Designing a minibinder against an archaeal pyridoxamine 5'-phosphate oxidase family protein

Target sequence: MPLPKHVQDLFNDFSAVKVLATKTGDLLHVIPVGSMCAPDVNTIALASVFMRETHENLVRARETGEKVSTLVVKASPREMLFLGYQVRCKVKGFETSGPIYENISEALRGMGLKVNGVWILEPLEVYDQSPGPNVGKRIA

Starting binder sequence: NNDSSSYFSPEESQQIYEDAIVLAKALEEALAKSTDDSEEARSYAEAVKSFKEAIEEYGRTGSPEAIKKIVILRDILAEN

The predicted pose of the binder on its target:
Amino acid sequence: MPLPKHVQDLFNDFSAVKVLATKTGDLLHVIPVGSMCAPDVNTIALASVFMRETHENLVRARETGEKVSTLVVKASPREMLFLGYQVRCKVKGFETSGPIYENISEALRGMGLKVNGVWILEPLEVYDQSPGPNVGKRIA
Amino acid sequence: NNDSSSYFSPEESQQIYEDAIVLAKALEEALAKSTDDSEEARSYAEAVKSFKEAIEEYGRTGSPEAIKKIVILRDILAEN
């Protein structure tokens, strides 16, 4: 399911907060992910730098087909605007080479970070989480 | 659009900077108490150093690129 362009744009906005939720059995694990971005409308990518429990949960979700969830939010008080989107994803793979991996690794290397690999997620369901009459509505 | 200033007002940038100073100090204190000598611990310490450098750069220059580094590193340092 391709991301709406404005949702992709928000994932690529470094001022937006990006969050990943994964499962360990019945437990939920939720972290911020500073590297999360949408290289194209069919892909959400994130670097594994200091992931431990999240990494194991993503390995498991890839193997089982269990969905994971992302959230991107931005408050823009100057514009009187609060934006939020939840994207439920399938875990496609973990890349240690290729153009997505290389682009993210290069950017983070400029910040002094060593990237272990890049997780590739496929968007399945997109929900509007912005305040307003459509909050909670599926939009893709 | 490569103009990082379009994402934050001056007031927002100042708040991010001030919060980052507090966080960096807390991280340094935690690292000083740690006895973990693993490669992962050293990599984390290097990331904390990069975070501090971005904070110092912003304090001297007000650079949009420095504030971008602060935000990205802040969130990466909170991953698990």

The target is a pyridoxamine 5'-phosphate oxidase family protein from a Candidatus Bathyarchaeota archaeon. The site combines exposed hydrophobic side chains, notably Phe14, Phe50 and Met111, with a stretch from His29 to Gly34. The 80-residue binder meets it with its N-terminal loop, second and third helices, and C-terminal tail. All structures and binding changes here are computed, not measured. Each variant is built on and compared with the incumbent, the best design so far, and all edits are to the binder.

With Ile67 to Met, in the third helix, predicted binding is stronger. Ile67 has no steady target contact, whereas methionine grazes target Phe14, and binder Val71 now packs against that ring too. The longer, flexible side chain may help enclose it. This variant becomes the incumbent.

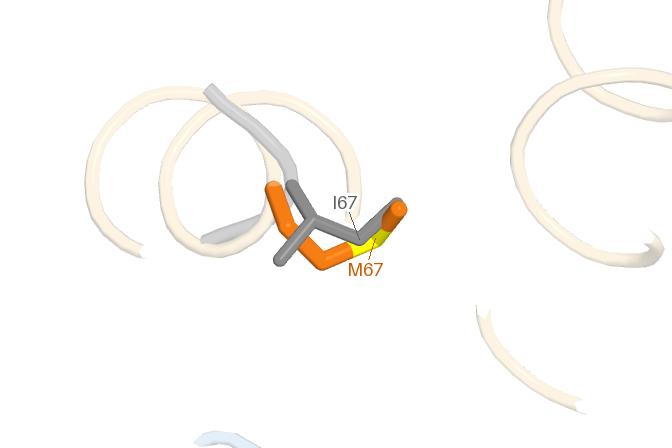
Ile67 to Met, with no target residue near enough to draw; close-ups show old side chains in gray, new ones in orange and target residues in blue. These views use one predicted model apiece and draw its polar contacts as dashes; only those that persist from model to model count as bonds in the text.

Glu40 to Ala, in the second helix, and Ile76 to Thr, in the third, are together predicted to be harmless but bring no gain. Alanine forfeits a salt bridge to target Arg52. Threonine keeps target Val49, Phe50 and Leu113 but leaves Gly34 and Leu108. New contacts, including binder Glu79 with target Phe50, may compensate. The incumbent stays.

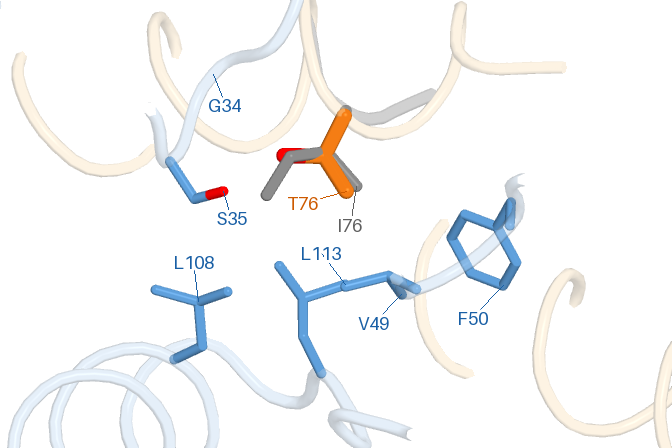
Ile76 to Thr beside target Val49, Phe50 and Leu113.

Glu40 to Asp with Lys69 to Arg leaves predicted affinity about level, and neither is kept. The shorter acid loses target Arg52, while arginine lies against target Met111 as lysine does. The salt bridge again appears dispensable.

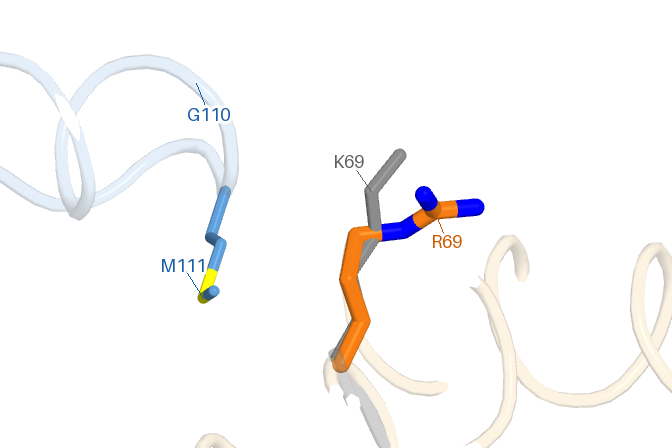
Lys69 to Arg beside target Gly110 and Met111.

Phe8 to Tyr, in the N-terminal loop, with Lys68 to Asp, in the third helix, is predicted to diminish binding. Tyrosine retains target Ser15 but loses Phe14. Asp68 still meets Phe14, and binder Ile72 replaces Val71 against it. More polar surroundings may suit this ring poorly, though either edit could be responsible.

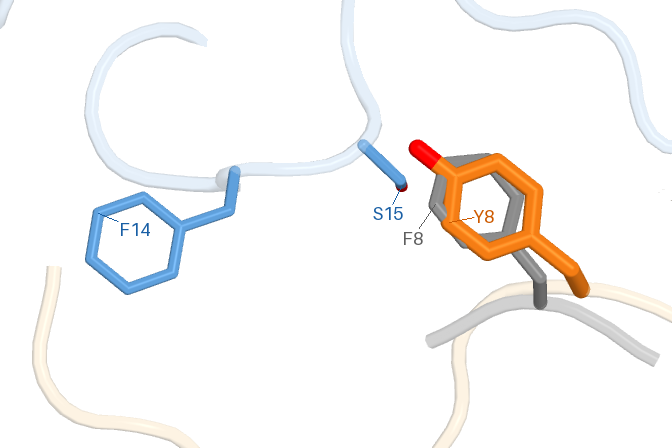
Phe8 to Tyr beside target Phe14 and Ser15.

For Ser43 to Val, in the second helix, with Met67 to Tyr, predicted binding is weaker. Valine turns a marginal contact with target Phe50 into real packing, and tyrosine brushes target Phe14 much as methionine does. The contacts do not explain the decline.

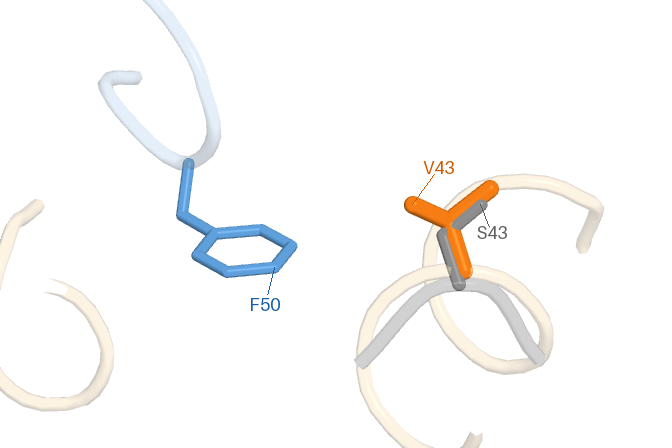
Ser43 to Val beside target Phe50.

Glu39 to Asp makes essentially no difference to predicted binding. Neither acid holds a steady target contact from this second-helix position, and Glu39 is retained.

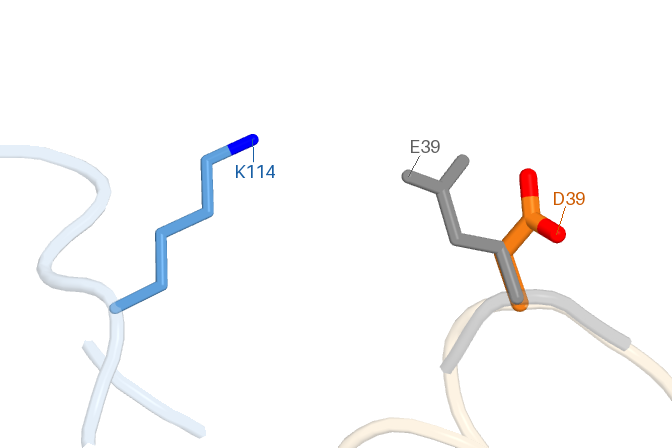
Glu39 to Asp near target Lys114.

With Glu40 to Lys and Ile72 to Phe, predicted affinity falls sharply. Lysine exchanges the salt bridge to target Arg52 for a hydrogen bond to the Met51 backbone. Phenylalanine extends beyond target Met111 to Gly34, Ser35 and Leu108, and binder Ile76 loses Leu108. The ring may crowd its neighbor, and a positive charge near target Arg52 may add to the cost.

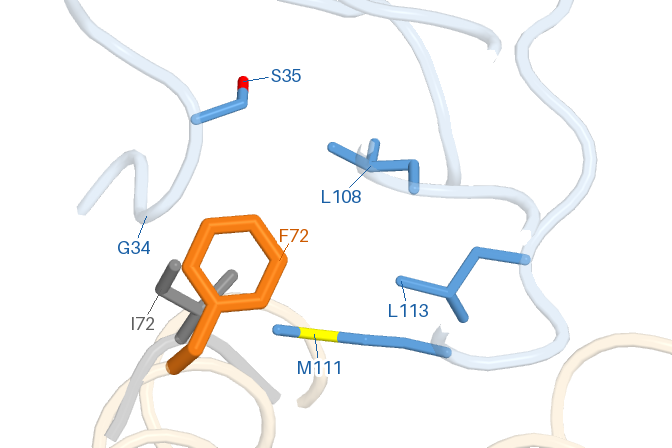
Ile72 to Phe among target Gly34, Ser35, Leu108 and Met111.

Ser50 to Met, in the second helix, with Ile72 to His is predicted to be very harmful. In the incumbent, binder Ser50 hydrogen-bonds to the backbone of target Met111, and Ile72 packs on its side chain. Methionine lacks the hydroxyl and histidine is more polar, so both interactions may suffer. The variant cannot be placed reliably on the target, leaving its contacts unknown.

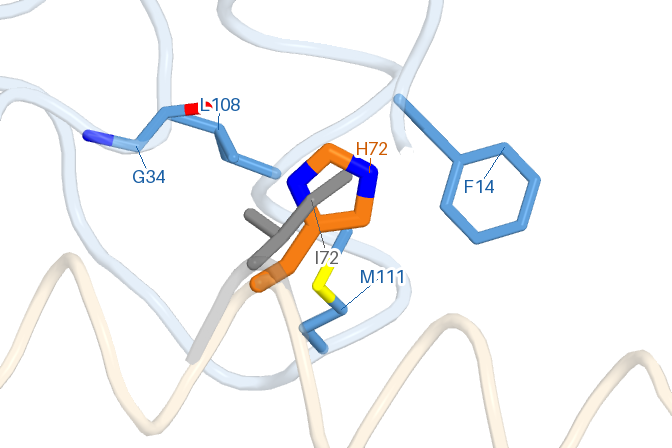
Ile72 to His with target Phe14, Gly34, Leu108 and Met111.

Tyr44 to Arg, Asp75 to His and Ile76 to Thr together are predicted to boost binding. Arg44, in the second helix, preserves packing on target Phe50 despite the like charge of nearby Arg52. His75 adds target Val17 to faint contacts with Pro32 and Gly34. Thr76 again gives up target Gly34 and Leu108. Elsewhere, binder Glu39 forms a salt bridge with target Lys114, and binder Glu79 packs on target Val33 and hydrogen-bonds to the Gly34 backbone. These gains may contribute, but no edit is isolated. All three carry forward.

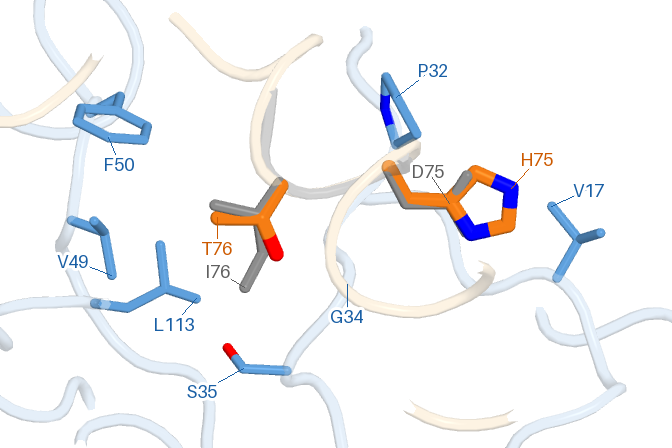
Ile76 to Thr and Asp75 to His near target Pro32, Gly34, Val49 and Phe50.

Lys68 to Gln leaves predicted binding much the same and is not adopted. Both side chains rest on target Phe14, suggesting that this contact does not need the positive charge.

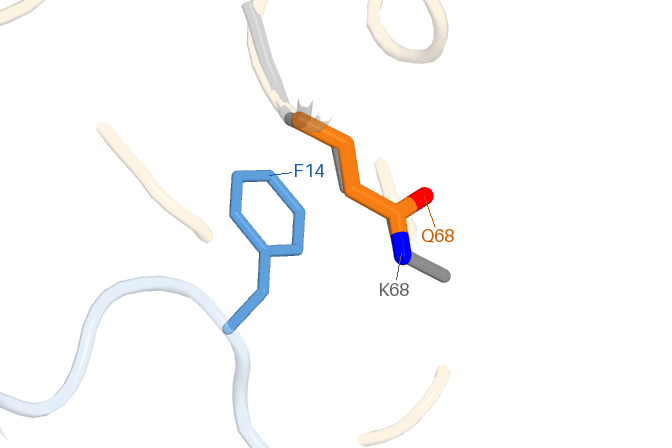
Lys68 to Gln beside target Phe14.

After Phe8 to Leu and Thr76 to Phe, predicted binding is much weaker. Leucine maintains contact with target Phe14 and Ser15. Phe76 reaches target Gly34, Ser35 and Leu108 but loses Phe50. Contacts shift in the binder's N-terminal loop, and its Asn80 loses a backbone hydrogen bond to target Thr54. The bulky ring may unseat the tail, although Leu8 could share the blame.

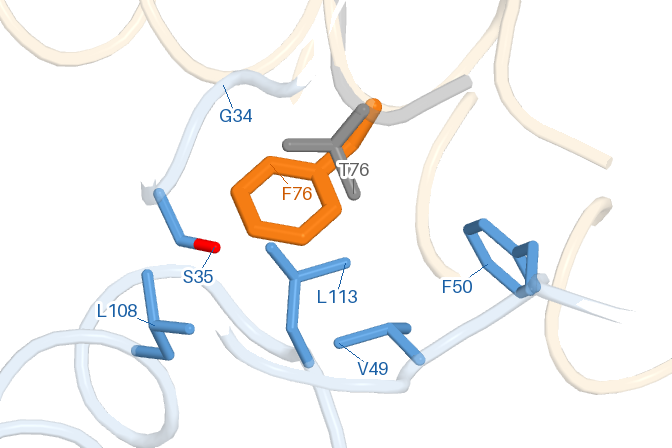
Thr76 to Phe among target Gly34, Val49, Phe50 and Leu108.

Tyr7 to His, Ser9 to Lys and Val71 to His are jointly predicted to be harmful. Tyr7 covers target Asp13, Phe14 and Ser15, whereas His7 only skims target Lys74. Lys9 trades a faint contact with target Arg78 for a salt bridge to target Glu79. His71 keeps target Phe14, adding a hydrogen bond to its backbone and contact with Ser15. The new polar bonds may not repay the lost tyrosine packing.

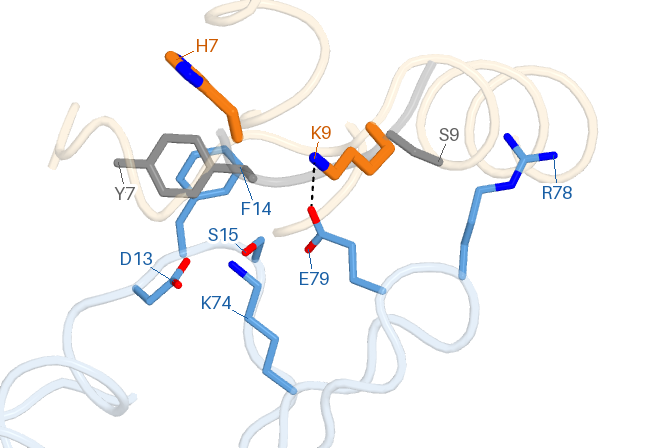
Tyr7 to His and Ser9 to Lys near target Phe14, Lys74 and Glu79.

Leu73 to Ile, in the third helix, is predicted to be helpful. Isoleucine keeps target Met111 and releases Leu113, while binder Leu77 gains target Phe50. Branching closer to the backbone may let the helix settle differently against these hydrophobic residues. Ile73 joins the incumbent.

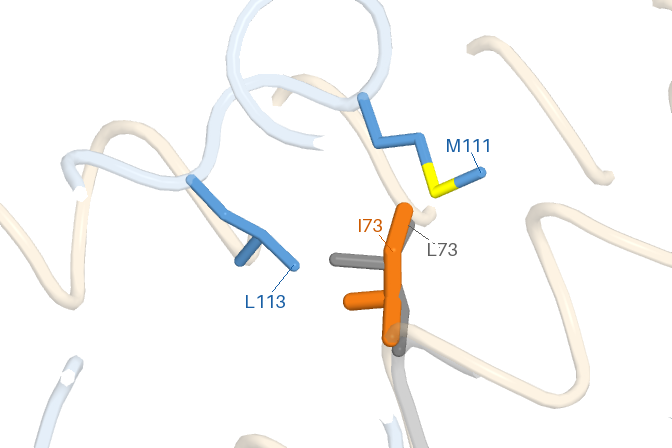
Leu73 to Ile beside target Met111 and Leu113.

Predicted affinity rises with Ser4 to Leu and Glu46 to Ile. In the N-terminal loop, Ser4 has no steady contact in the incumbent, and leucine just reaches target Phe14. In the second helix, isoleucine lies against target Gly112 as glutamate does. Nonpolar groups may suit these uncharged surfaces better, but their separate effects are unknown. Both are kept.

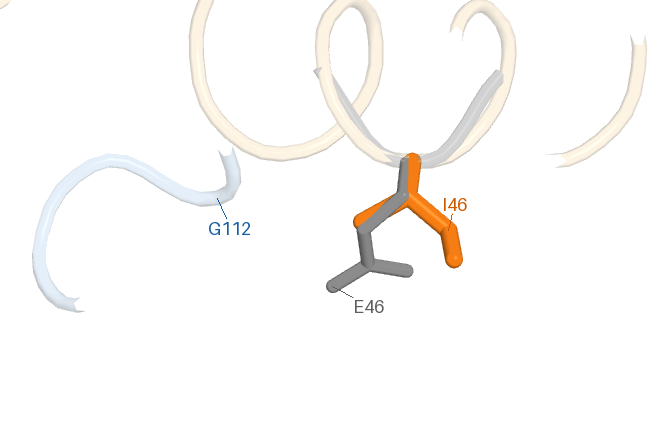
Glu46 to Ile beside target Gly112.

Val71 to Leu, Ile72 to Thr and Ile73 to Tyr are together predicted to diminish binding. Leu71 keeps target Phe14 and Thr72 keeps target Met111. Tyr73 packs on target Met111 and Leu113 and hydrogen-bonds to the Met111 backbone, while binder Ser50 loses its own bond there. Binder Phe8 also leaves target Phe14, and binder Lys68 leaves Met111. The tyrosine's new contacts may come at the expense of the wider fit.

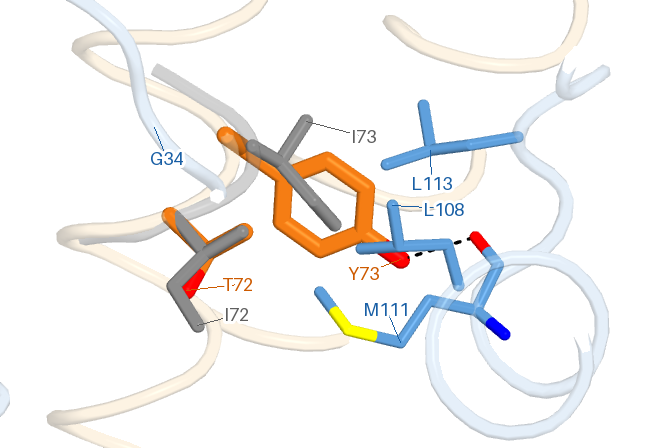
Ile72 to Thr and Ile73 to Tyr near target Leu108, Met111 and Leu113.

With Phe8 to Gln alone, predicted affinity falls. Firm packing on target Phe14 and Ser15 becomes marginal, and binder Tyr7 loses both residues as well. The phenyl ring probably helps hold the whole loop against this patch.

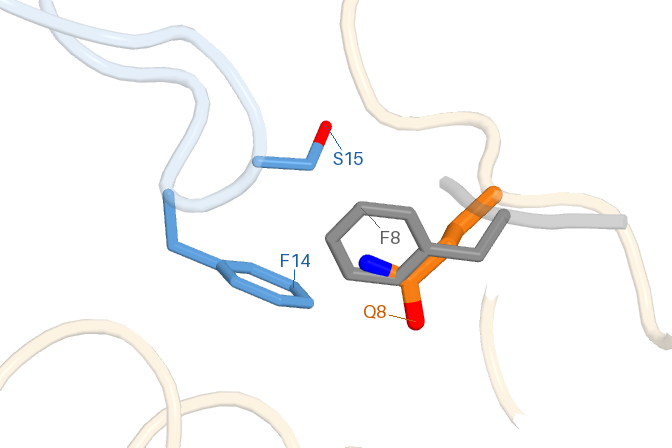
Phe8 to Gln beside target Phe14 and Ser15.

Met67 to Leu gives weaker predicted binding. Methionine packs against target Phe14 in this incumbent, but leucine only grazes it, and binder Lys68 loses target Met111. Considering the isoleucine and tyrosine seen here earlier, an unbranched, flexible chain seems to fit best.

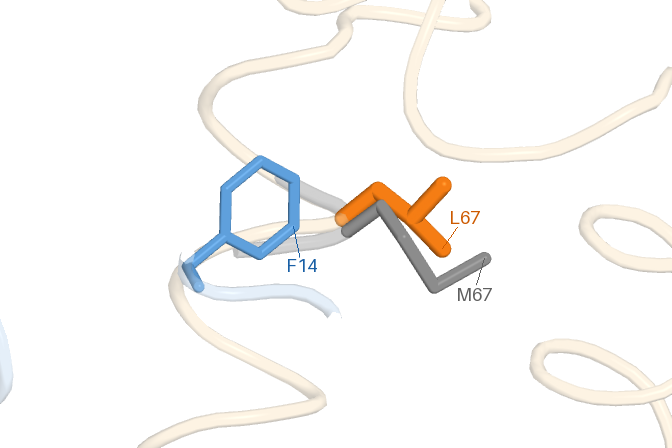
Met67 to Leu beside target Phe14.

Arg44 to Asn with Leu77 to Glu is predicted to diminish binding greatly. Both original side chains pack on target Phe50, and a short amide and an acid would probably cover that ring poorly. No dependable bound arrangement emerges to test this explanation.

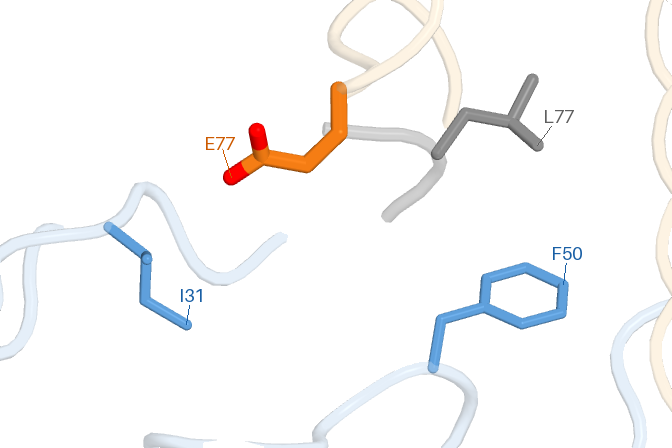
Leu77 to Glu near target Ile31 and Phe50, with the variant overlaid on the incumbent's pose.

For Arg44 to Gln with Lys68 to Ser, predicted binding is weaker. Glutamine keeps target Phe50 and removes the like charge near Arg52. Serine keeps target Phe14 but loses Met111. Lost reach at position 68 may matter, though the edits are not separated.

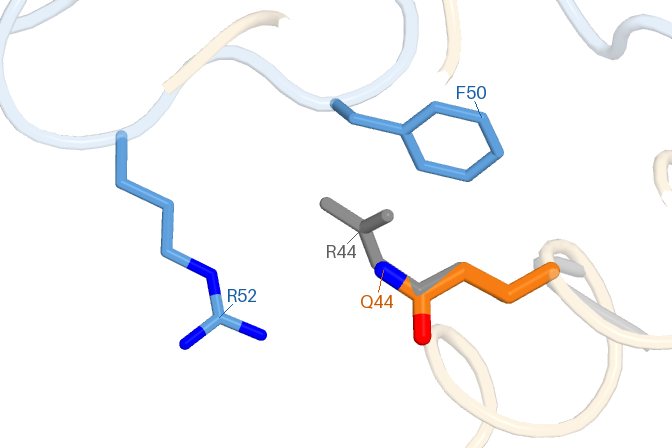
Arg44 to Gln beside target Phe50 and Arg52.

The best design overall carries Leu4, Arg44, Ile46, Met67, Ile73, His75 and Thr76. Its predicted binding is far stronger than that of the starting design, and its interface is modelled with confidence.

Final binder sequence: NNDLSSYFSPEESQQIYEDAIVLAKALEEALAKSTDDSEEARSRAIAVKSFKEAIEEYGRTGSPEAMKKIVIIRHTLAEN

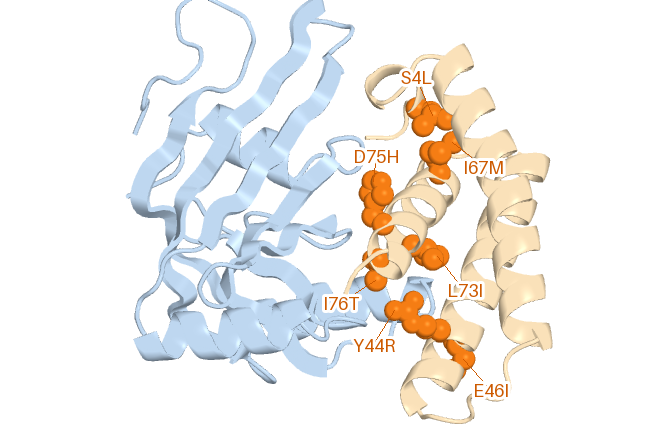
The final complex, with the target in pale blue, the binder in pale orange and side chains that differ from the start as orange spheres.

The predictions favor close, largely nonpolar packing around three target residues. Target Phe14 is covered by the binder's aromatic Tyr7 and Phe8, flexible Met67, compact Val71 and the long chain of Lys68. Target Met111 is met by aliphatic Ile72 and Ile73 and by Lys68 and Lys69, with the small hydroxyl of binder Ser50 bonding to its backbone. Target Phe50 is surrounded by binder Arg44, Ala47, Thr76 and Leu77. Single edits give the clearest support for Phe8, Met67 and Ile73.

Polar contacts complete the modelled interface. Binder Glu79 and Asn80 hydrogen-bond to target Gly34, His29 and the backbone from Arg52 to Thr54. Binder Glu39 and Glu40 pair with target Lys114 and Arg52, although the latter bridge seems optional. The predictions disfavor glutamine at binder position 8 and isoleucine or leucine at 67. Less certainly, because the edits come in combination, they argue against rings at 72, 73 or 76, replacing Tyr7 or Ser50, short side chains at 68, and an acid at 77.